# Substitutions in an antibody Fv against a clostridial WXG100 protein

The target is a WXG100 family type VII secretion target from Clostridia: MAKASADSEAIRNFSRQVKQYVTQQETLITKLKSQYSTAGSQWNDLQYQKFGQALGELEKTIKKTAPEFLEYSKKLDTKAKQIDVYLGK

Starting Fv (each chain numbered sequentially, with H: and L: marking heavy and light residues and target residues left unprefixed): VH: EVQLVESGGGLVQPGGSLRLSCAASGFDFDVHDMNWVRQAPGKGLEWVGFIDNIFLGETTEYSTSVKGRFTISRDNSKNTLYLQMNSLRAEDTAVYYCARYDSETKSFFWGQGTLVTVSS VL: DIQMTQSPSSLSASVGDRVTITCRASSSSVLLHWYQQKPGKAPKLLIYDADTLQSGVPSRFSGSGSGTDYTLTISSLQPEDFATYYCQQGYFLPTTFGQGTKLEIK

Modelled complex:
């Protein structure tokens, strides 16, 4: 609690990293799904189908957790602002 | 090149039905969530609903203004998105846009729209 | 639902002017985008995630803001910039748009 100005900057940096991670996950899973579909033109056995199911479960998890992580990013930003106000800037 | 081309708009009487199509090309349609957005003449943009990708089971969500009257579907073998509109009302008069959710920007890529006019 | 409130609703300006349009979200941590729309045309993405310029968009367009308050700035207005501008939060369902800002020649 005593070491506040460096702490607020570190908190904002972490908040930014959380937001960046969430947004990049969608980009990466979309690219992977596209490559999975391309592979499916020549490969369509049971293991291919199981991998498609795994990709679907992964995307469900990404979509479920993204709002939670963005809410934590909001809480981190609020905490950093509270520290700045407490210190007078 | 990514393209979205809407069709099927026209004049329809209140209580009538109309089906819109959106032909997609230049991208892997199956892996993208697709949306409908409308714009009443001289008004702003209003989200109508979406249908998610094949990996998520193509589930749908609708705005409260159209739920129960409109149905979104997709035919991935034809790269086509559909909007079935039933029990049309005068306030449904709008240009209807097909829109792809872009996972990189988290925003929409838009078609050119098709006009639906609901009038007696 | 997250409400997006734009200000002003209309604006008159001259070529060469610096123009500022604002958007307020009813919740923080939105992923906010700016679109330009000309009559009879579809919206065109200008800026995504508050401040990232879309490829092919002139550098006179810029975005800023965080939390609930966001700004689109045109640093030196050109004749082709007369259009209606919309903000959008595009991540949380339902996606929602501001009511629009019409930018007209003075």
């Amino acid at each position: 609690m005593a070491k506040a100005s460096a702490d607020s900057e570190a908190i904002r940096n972490f908040s930014r990293q959380v937001k960046q991670y969430v947004t990049q996950q969608e980009t990466l899973i979309t690219k992977l799904k596209s490559q999975y579909s391309t592979a499916g033109s020549q490969w369509n056995d049971l293991q291919y189908q199981k991998f498609g199911q795994a990709l679907g479960e992964l995307e469900k998890t990404i979509k479920k957790t993204a709002p939670e992580f963005l809410e934590y990013s909001k809480k981190l930003d609020t905490k950093a602002k509270q520290i700045d106000v407490y210190l007078g800037k | 090149e990514v393209q979205l081309v809407e069709s099927g708009g026209g004049l329809v009487q209140p209580g009538g039905s109309l089906r819109l199509s959106c032909a997609a090309s230049g991208f892997d349609f199956d892996v993208h969530d697709m949306n409908w957005v409308r714009q009443a003449p001289g008004k702003g943009l209003e989200w109508v609903g979406f249908i998610d990708n094949i990996f998520l089971g193509e589930t749908t969500e609708y705005s409260t203004s159209v739920k129960g009257r409109f149905t979104i579907s997709r035919d991935n073998s034809k790269n086509t998105l559909y909007l079935q509109m039933n029990s049309l009302r005068a306030e449904d008069t709008a240009v209807y846009y097909c829109a792809r959710y872009d996972s990189e920007t988290k925003s929409f890529f838009w078609g050119q729209g098709t006009l639906v006019t609901v009038s007696s | 639902d997250i409400q997006m409130t734009q200000s002003p609703s209309s604006l008159s300006a001259s070529v060469g002017d610096r123009v500022t349009i604002t958007c307020r979200a009813s919740s923080s941590s939105v992923l906010l985008h700016w679109y330009q729309q000309k009559p009879g045309k579809a919206p065109k993405l200008l800026i995504y995630d508050a401040d990232t310029l879309q490829s092919g968009v002139p550098s006179r367009f810029s975005g800023s803001g965080s939390g609930t308050d966001y700004t689109l700035t045109i640093s030196s207005l050109q004749p082709e910039d007369f259009a209606t501008y919309y903000c959008q939060q595009g991540y949380f369902l339902p996606t929602t748009f501001g009511q629009g800002t019409k930018l007209e020649i003075k």

All structures here are computed, and every statement about binding comes from a prediction, not a measurement.

## Round 1: H:V31I/L:S29Q

Predicted affinity rises with H:V31I/L:S29Q. In CDR-H1, isoleucine keeps valine's backbone hydrogen bond and packing with K33, and its extra carbon reaches S34. In CDR-L1, serine only grazed L70 and K74, whereas the longer glutamine lies against S73 and K74 and hydrogen-bonds to D77. H:Y101 and the other neighbours aside, L:Y91 trades its E26 hydrogen bond for contact with V22. Either substitution could be responsible, and the pair becomes the reference.

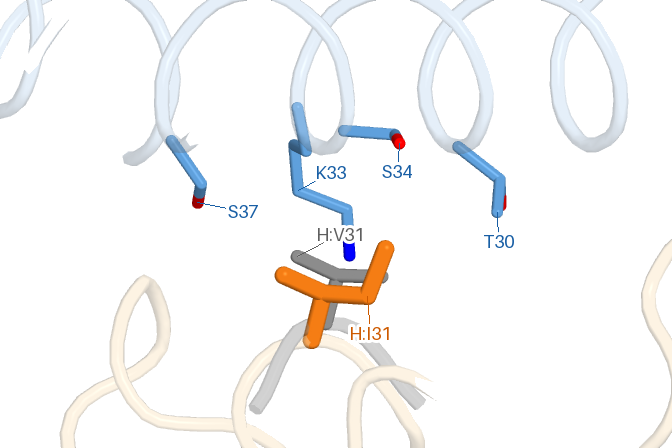
H:V31I beside T30, K33, S34 and S37, with the old side chain gray, the new one orange and target residues blue. Here and below, any dashes link polar atoms that lie close in one sampled model; the text counts only contacts that most of the models share.

## Round 2: H:L56H

H:L56H brings a large predicted loss. The CDR-H2 leucine rests against E59, K60 and K63, whose long side chains offer nonpolar stems. A rigid, polar imidazole may suit that surface poorly, though the variant yields no reliable pose to check.

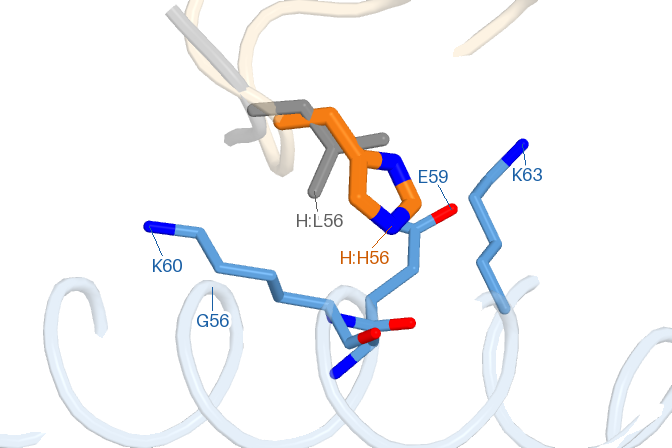
H:L56H overlaid on the earlier pose, near G56, E59, K60 and K63.

## Round 3: H:D33F/L:S28P

With H:D33F/L:S28P, predicted affinity falls sharply. Phenylalanine cannot replace the salt bridge from H:D33 to K63, and proline constrains CDR-L1 where serine only brushed K74. Either could hurt, and the complex is too uncertain to tell which.

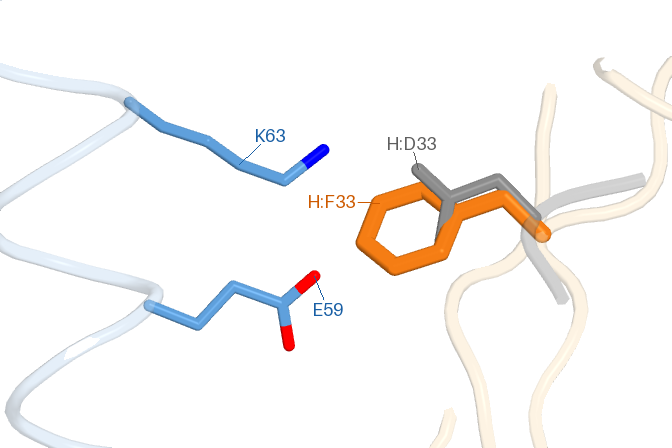
H:D33F placed on the earlier pose beside E59 and K63.

## Round 4: H:I31V/H:K106R

The result of H:I31V/H:K106R is a predicted loss. Returning to valine gives up S34, although H:D28 now hydrogen-bonds there. In CDR-H3, lysine packed against T23 and E26 and hydrogen-bonded to T27 and the T23 backbone. Arginine bonds to T23 and touches L70, but loses the E26 and T27 contacts. H:S103 also loses its bond to T27, so a weaker hold on this patch may contribute.

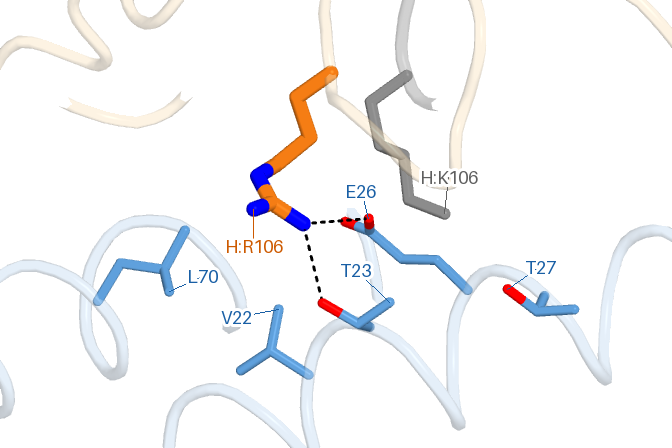
H:K106R among V22, T23, E26, T27 and L70.

## Round 5: H:F55K/H:Y101K/L:Y91H

Predicted affinity drops steeply for H:F55K/H:Y101K/L:Y91H, and no dependable pose emerges. Three aromatic contacts change at once: H:F55 against K33, Y36 and L55; H:Y101 against E26, with a hydrogen bond; and L:Y91 against V22, A66 and L70. Charged or more polar replacements probably cover the nonpolar parts badly.

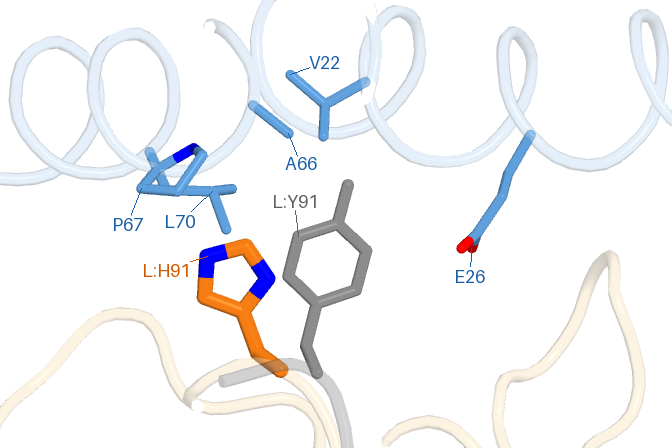
L:Y91H superimposed on the earlier pose, with V22, E26, A66, P67 and L70.

## Round 6: H:S103L/H:K106R/L:L31I

H:S103L/H:K106R/L:L31I gives a predicted gain. The pose shifts, and in CDR-H3 H:L103 exchanges serine's hydrogen bonds to T27 and T30 for packing that spans E26 and K63. H:R106 forms a salt bridge with E26 and leans on L70, while CDR-L1 position L:31 moves from T23 to P67. H:D28 gains a bond to S34, but H:Y101 leaves E26 and H:D33 comes near the like-charged E59.

Arginine made no such salt bridge in round 4, so its value may depend on its neighbours. All three substitutions enter the reference.

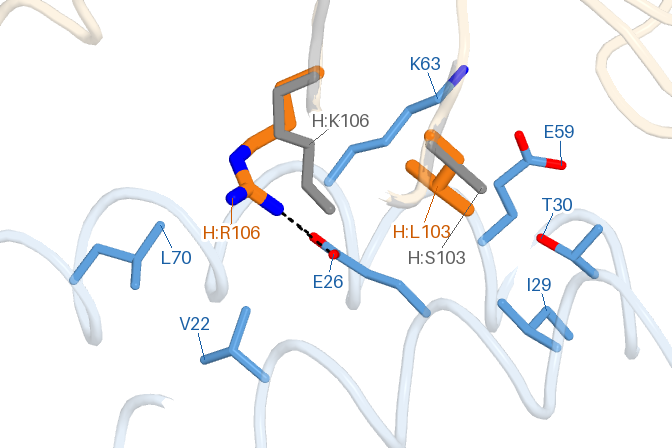
H:S103L and H:K106R, with the old binder laid onto the new pose, near E26, T30, K63 and L70.

## Round 7: H:I31M/H:N53L/H:L103F

A large predicted loss follows H:I31M/H:N53L/H:L103F. Leucine cannot make the hydrogen bond from H:N53 in CDR-H2 to E59. Methionine changes the shape presented to K33 and S34, and phenylalanine adds bulk by E26 and K63. Without a trustworthy pose, all three remain suspects.

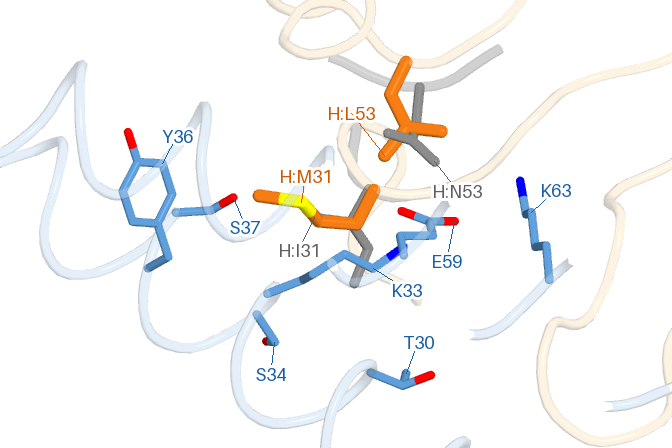
H:I31M and H:N53L overlaid on the earlier pose, near K33, S34, E59 and K63.

## Round 8: H:R106F/L:Y91K

H:R106F/L:Y91K sends predicted affinity far down. Phenylalanine packs against A66, P67 and L70 but gives up the E26 salt bridge, while lysine in CDR-L3 touches P67 as tyrosine did. H:E104 loses packing with T27. A new salt bridge from L:D49 to K74 does not compensate, which suggests that the E26 pairing, the tyrosine ring or both matter more.

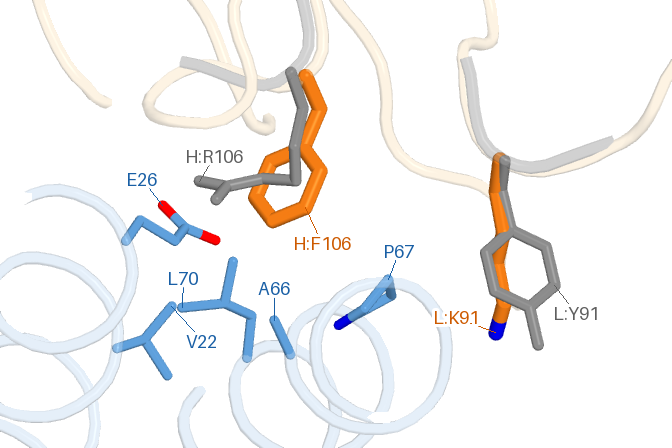
H:R106F and L:Y91K with V22, E26, A66, P67 and L70.

## Round 9: H:I31F/H:E104G/H:R106K

For H:I31F/H:E104G/H:R106K the predicted loss is large, with no credible binding geometry. Glycine removes a side chain that lay against E26 and T27, at a position hydrogen-bonded to T27, and may loosen CDR-H3. Phenylalanine could crowd K33 and S34, and lysine keeps the charge without necessarily matching arginine's reach to E26.

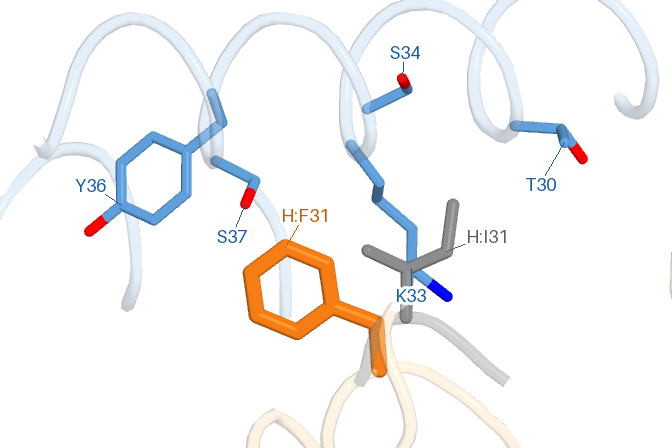
H:I31F near T30, K33, S34, Y36 and S37.

## Round 10: H:L56N

On its own, H:L56N lowers predicted affinity. Leucine covered G56, E59 and K60, whereas asparagine packs only against K60 and hydrogen-bonds to E59. Even relief of the close approach between H:D33 and E59 is not enough. Together with the histidine result, this suggests that nonpolar coverage is worth more here than a polar bond.

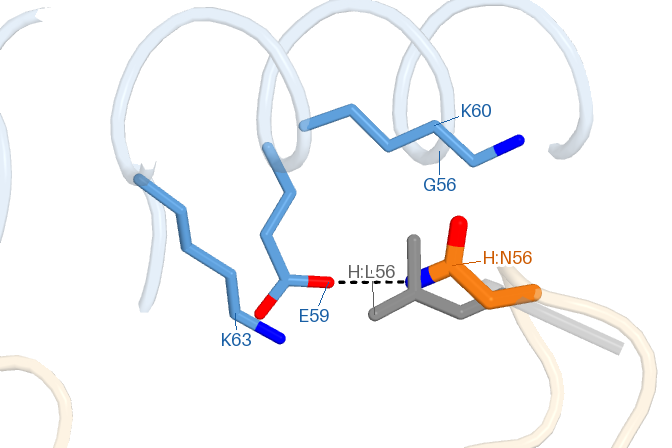
H:L56N beside G56, E59, K60 and K63.

## Round 11: H and L framework unchanged, L:Q29I

L:Q29I produces a predicted gain and is carried into the reference. In the current pose, neither glutamine nor isoleucine keeps a steady contact with the target. The neighbouring L:V30 does gain packing against E71, so the branched side chain may act indirectly, by positioning CDR-L1.

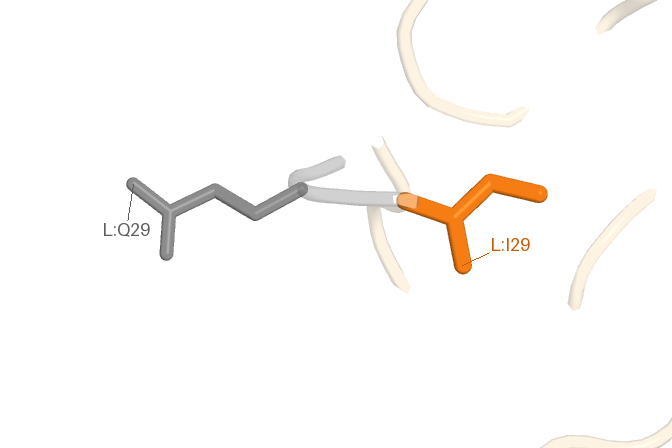
L:Q29I, with no target residue close enough to be drawn.

## Round 12: H:H32Y/L:D51E

Predicted affinity is essentially unchanged by H:H32Y/L:D51E. Tyrosine in CDR-H1 only skims T30, as histidine did, and the longer acid in CDR-L2 just reaches K19. Neither makes a substantial contact, and the reference stays as it is.

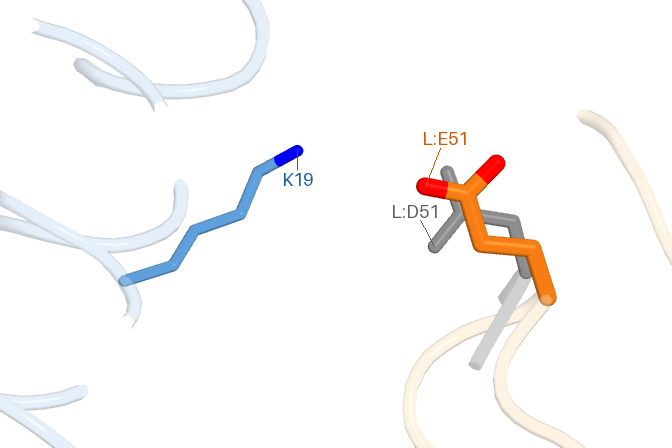
L:D51E and the target's K19.

## Round 13: H:I31Q/H:L56S/L:V30L

Predicted affinity falls with H:I31Q/H:L56S/L:V30L. Glutamine holds K33 but loses S34, and the small serine hardly reaches G56, E59 and K60. L:L30 adds E68 to valine's contacts with P67 and E71, but loses the backbone hydrogen bond to K74. CDR-H3 also sheds packing against T27 and L70, so the cost may be spread over several sites.

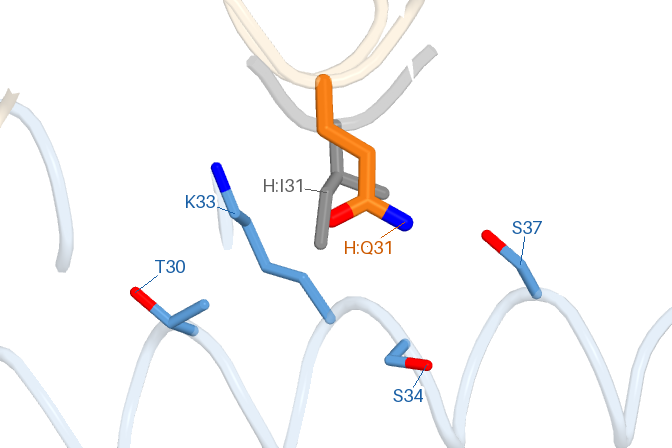
H:I31Q next to T30, K33, S34 and S37.

## Round 14: H:D28T/H:H32N

The CDR-H1 pair H:D28T/H:H32N registers a predicted loss. Aspartate hydrogen-bonded to S34, while threonine merely grazes S34 and S37. Asparagine gives up histidine's marginal contact with T30. The missing hydrogen bond is the more obvious explanation, though an effect on loop shape is possible.

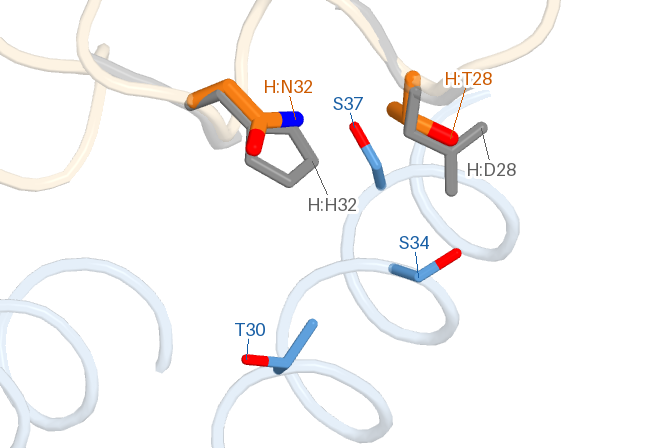
H:D28T and H:H32N near T30, S34 and S37.

## Round 15: H:L103A

Trimming the side chain with H:L103A reduces predicted affinity. Alanine still touches E26 but cannot reach K63. H:E104 loses its bond to T27 and H:L56 leaves G56, and new hydrogen bonds from H:R106 to T23 and L:Y91 to E26 do not make up the difference. This single substitution supports a role for leucine in spanning the gap between E26 and K63.

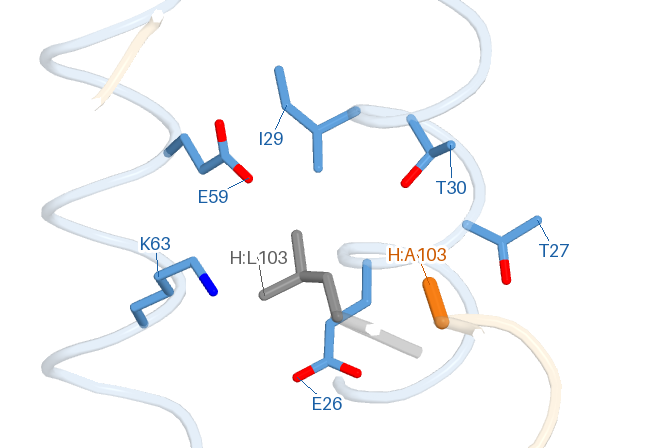
H:L103A among E26, T27, I29, T30, E59 and K63.

## Round 16: H:N53L/H:L56A

H:N53L/H:L56A carries a large predicted loss. H:L53 sits loosely by K33 and E59 without asparagine's hydrogen bond, and alanine retains only faint contact with G56 and K60. New bonds from H:D30 to S37 and L:Y91 to E68 do not rescue it. CDR-H2 seems to need its polar bond and nonpolar bulk in their original places.

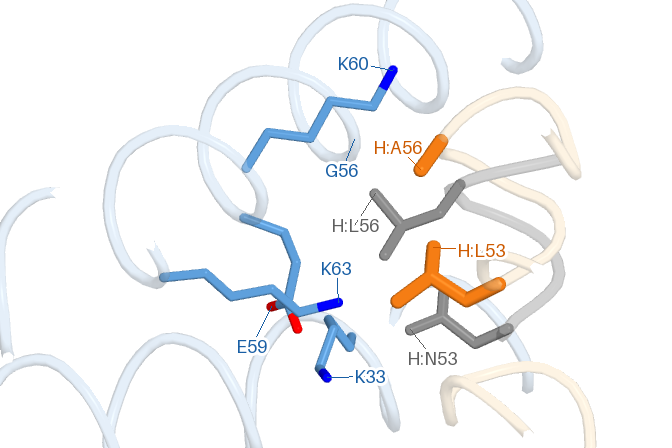
H:L56A and H:N53L with K33, G56, E59, K60 and K63.

## Round 17: H:F55W/L:D49S

Predicted affinity plunges with H:F55W/L:D49S, leaving no pose worth interpreting. H:F55 nestles among K33, Y36, G52 and L55, where tryptophan may be too large. L:D49 in CDR-L2 has only slight contact with L70, which makes the ring the likelier cause, though it is not tested alone.

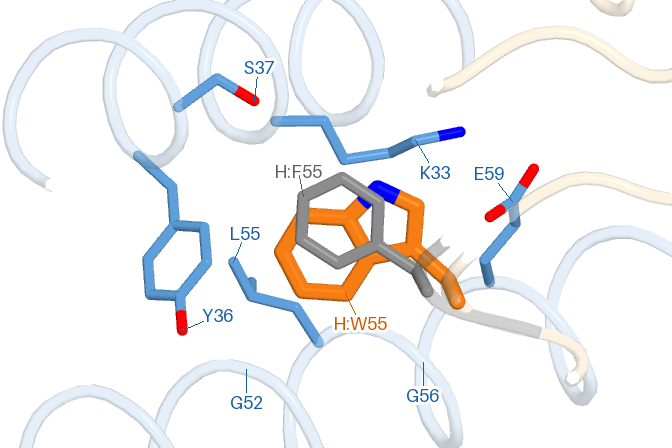
H:F55W surrounded by K33, Y36, S37, G52, L55, G56 and E59.

## Round 18: H:N53G/H:Y101R/H:R106K

H:N53G/H:Y101R/H:R106K results in a steep predicted loss and an unresolved pose. Glycine removes the side-chain bond to E59, arginine puts positive charge where tyrosine brushed K63, and lysine alters the partner of E26. Any of these could contribute.

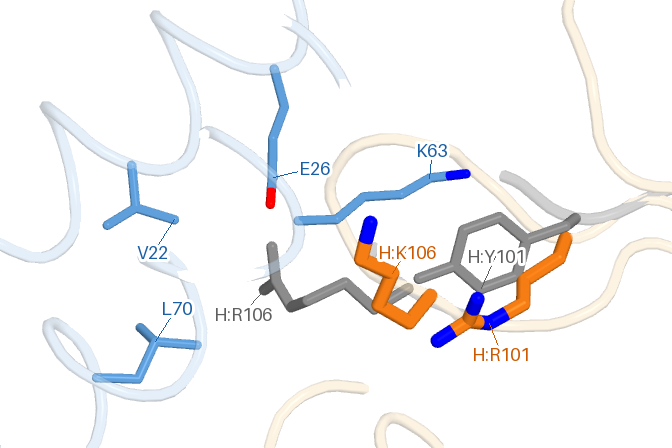
H:R106K and H:Y101R laid onto the earlier pose, with V22, E26, K63 and L70.

## What the predictions favor against this target

The best design is the reference from round 11, carrying H:V31I/H:S103L/H:K106R/L:S29I/L:L31I: VH: EVQLVESGGGLVQPGGSLRLSCAASGFDFDIHDMNWVRQAPGKGLEWVGFIDNIFLGETTEYSTSVKGRFTISRDNSKNTLYLQMNSLRAEDTAVYYCARYDLETRSFFWGQGTLVTVSS VL: DIQMTQSPSSLSASVGDRVTITCRASSSIVILHWYQQKPGKAPKLLIYDADTLQSGVPSRFSGSGSGTDYTLTISSLQPEDFATYYCQQGYFLPTTFGQGTKLEIK

Its predicted affinity is far above that of the starting Fv, and its modelled interface is moderately confident.

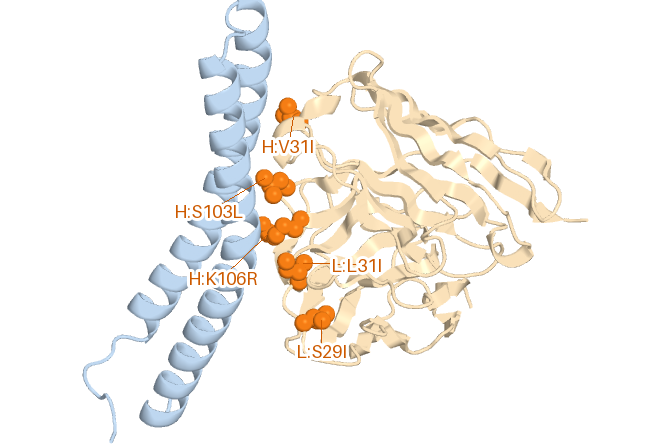
The final complex, with the target pale blue, the binder pale orange and side chains that differ from the start as orange spheres.

The predictions favor medium-sized nonpolar side chains laid across the target's helices. The clearest evidence, from single substitutions, is for leucine at H:56 over G56, E59 and K60, leucine at H:103 between E26 and K63, and isoleucine at L:29, which appears to help indirectly. H:F55 against Y36 and L55, H:I31 against K33 and S34, and L:V30, L:I31 and L:Y91 around P67 complete the packing.

The favored design also keeps specific polar partners: H:R106 for E26, H:D33 for K63, H:N53 for E59, H:D28 for S34 and H:E104 for T27. These were changed only in combinations, so their individual worth is less certain.

The models argue against polar residues at H:56, alanine at H:103 and, more tentatively, larger rings at H:31, H:55 or H:103 and nonpolar replacements for the salt-bridging residues. A new hydrogen bond is a poor trade here if it costs established packing.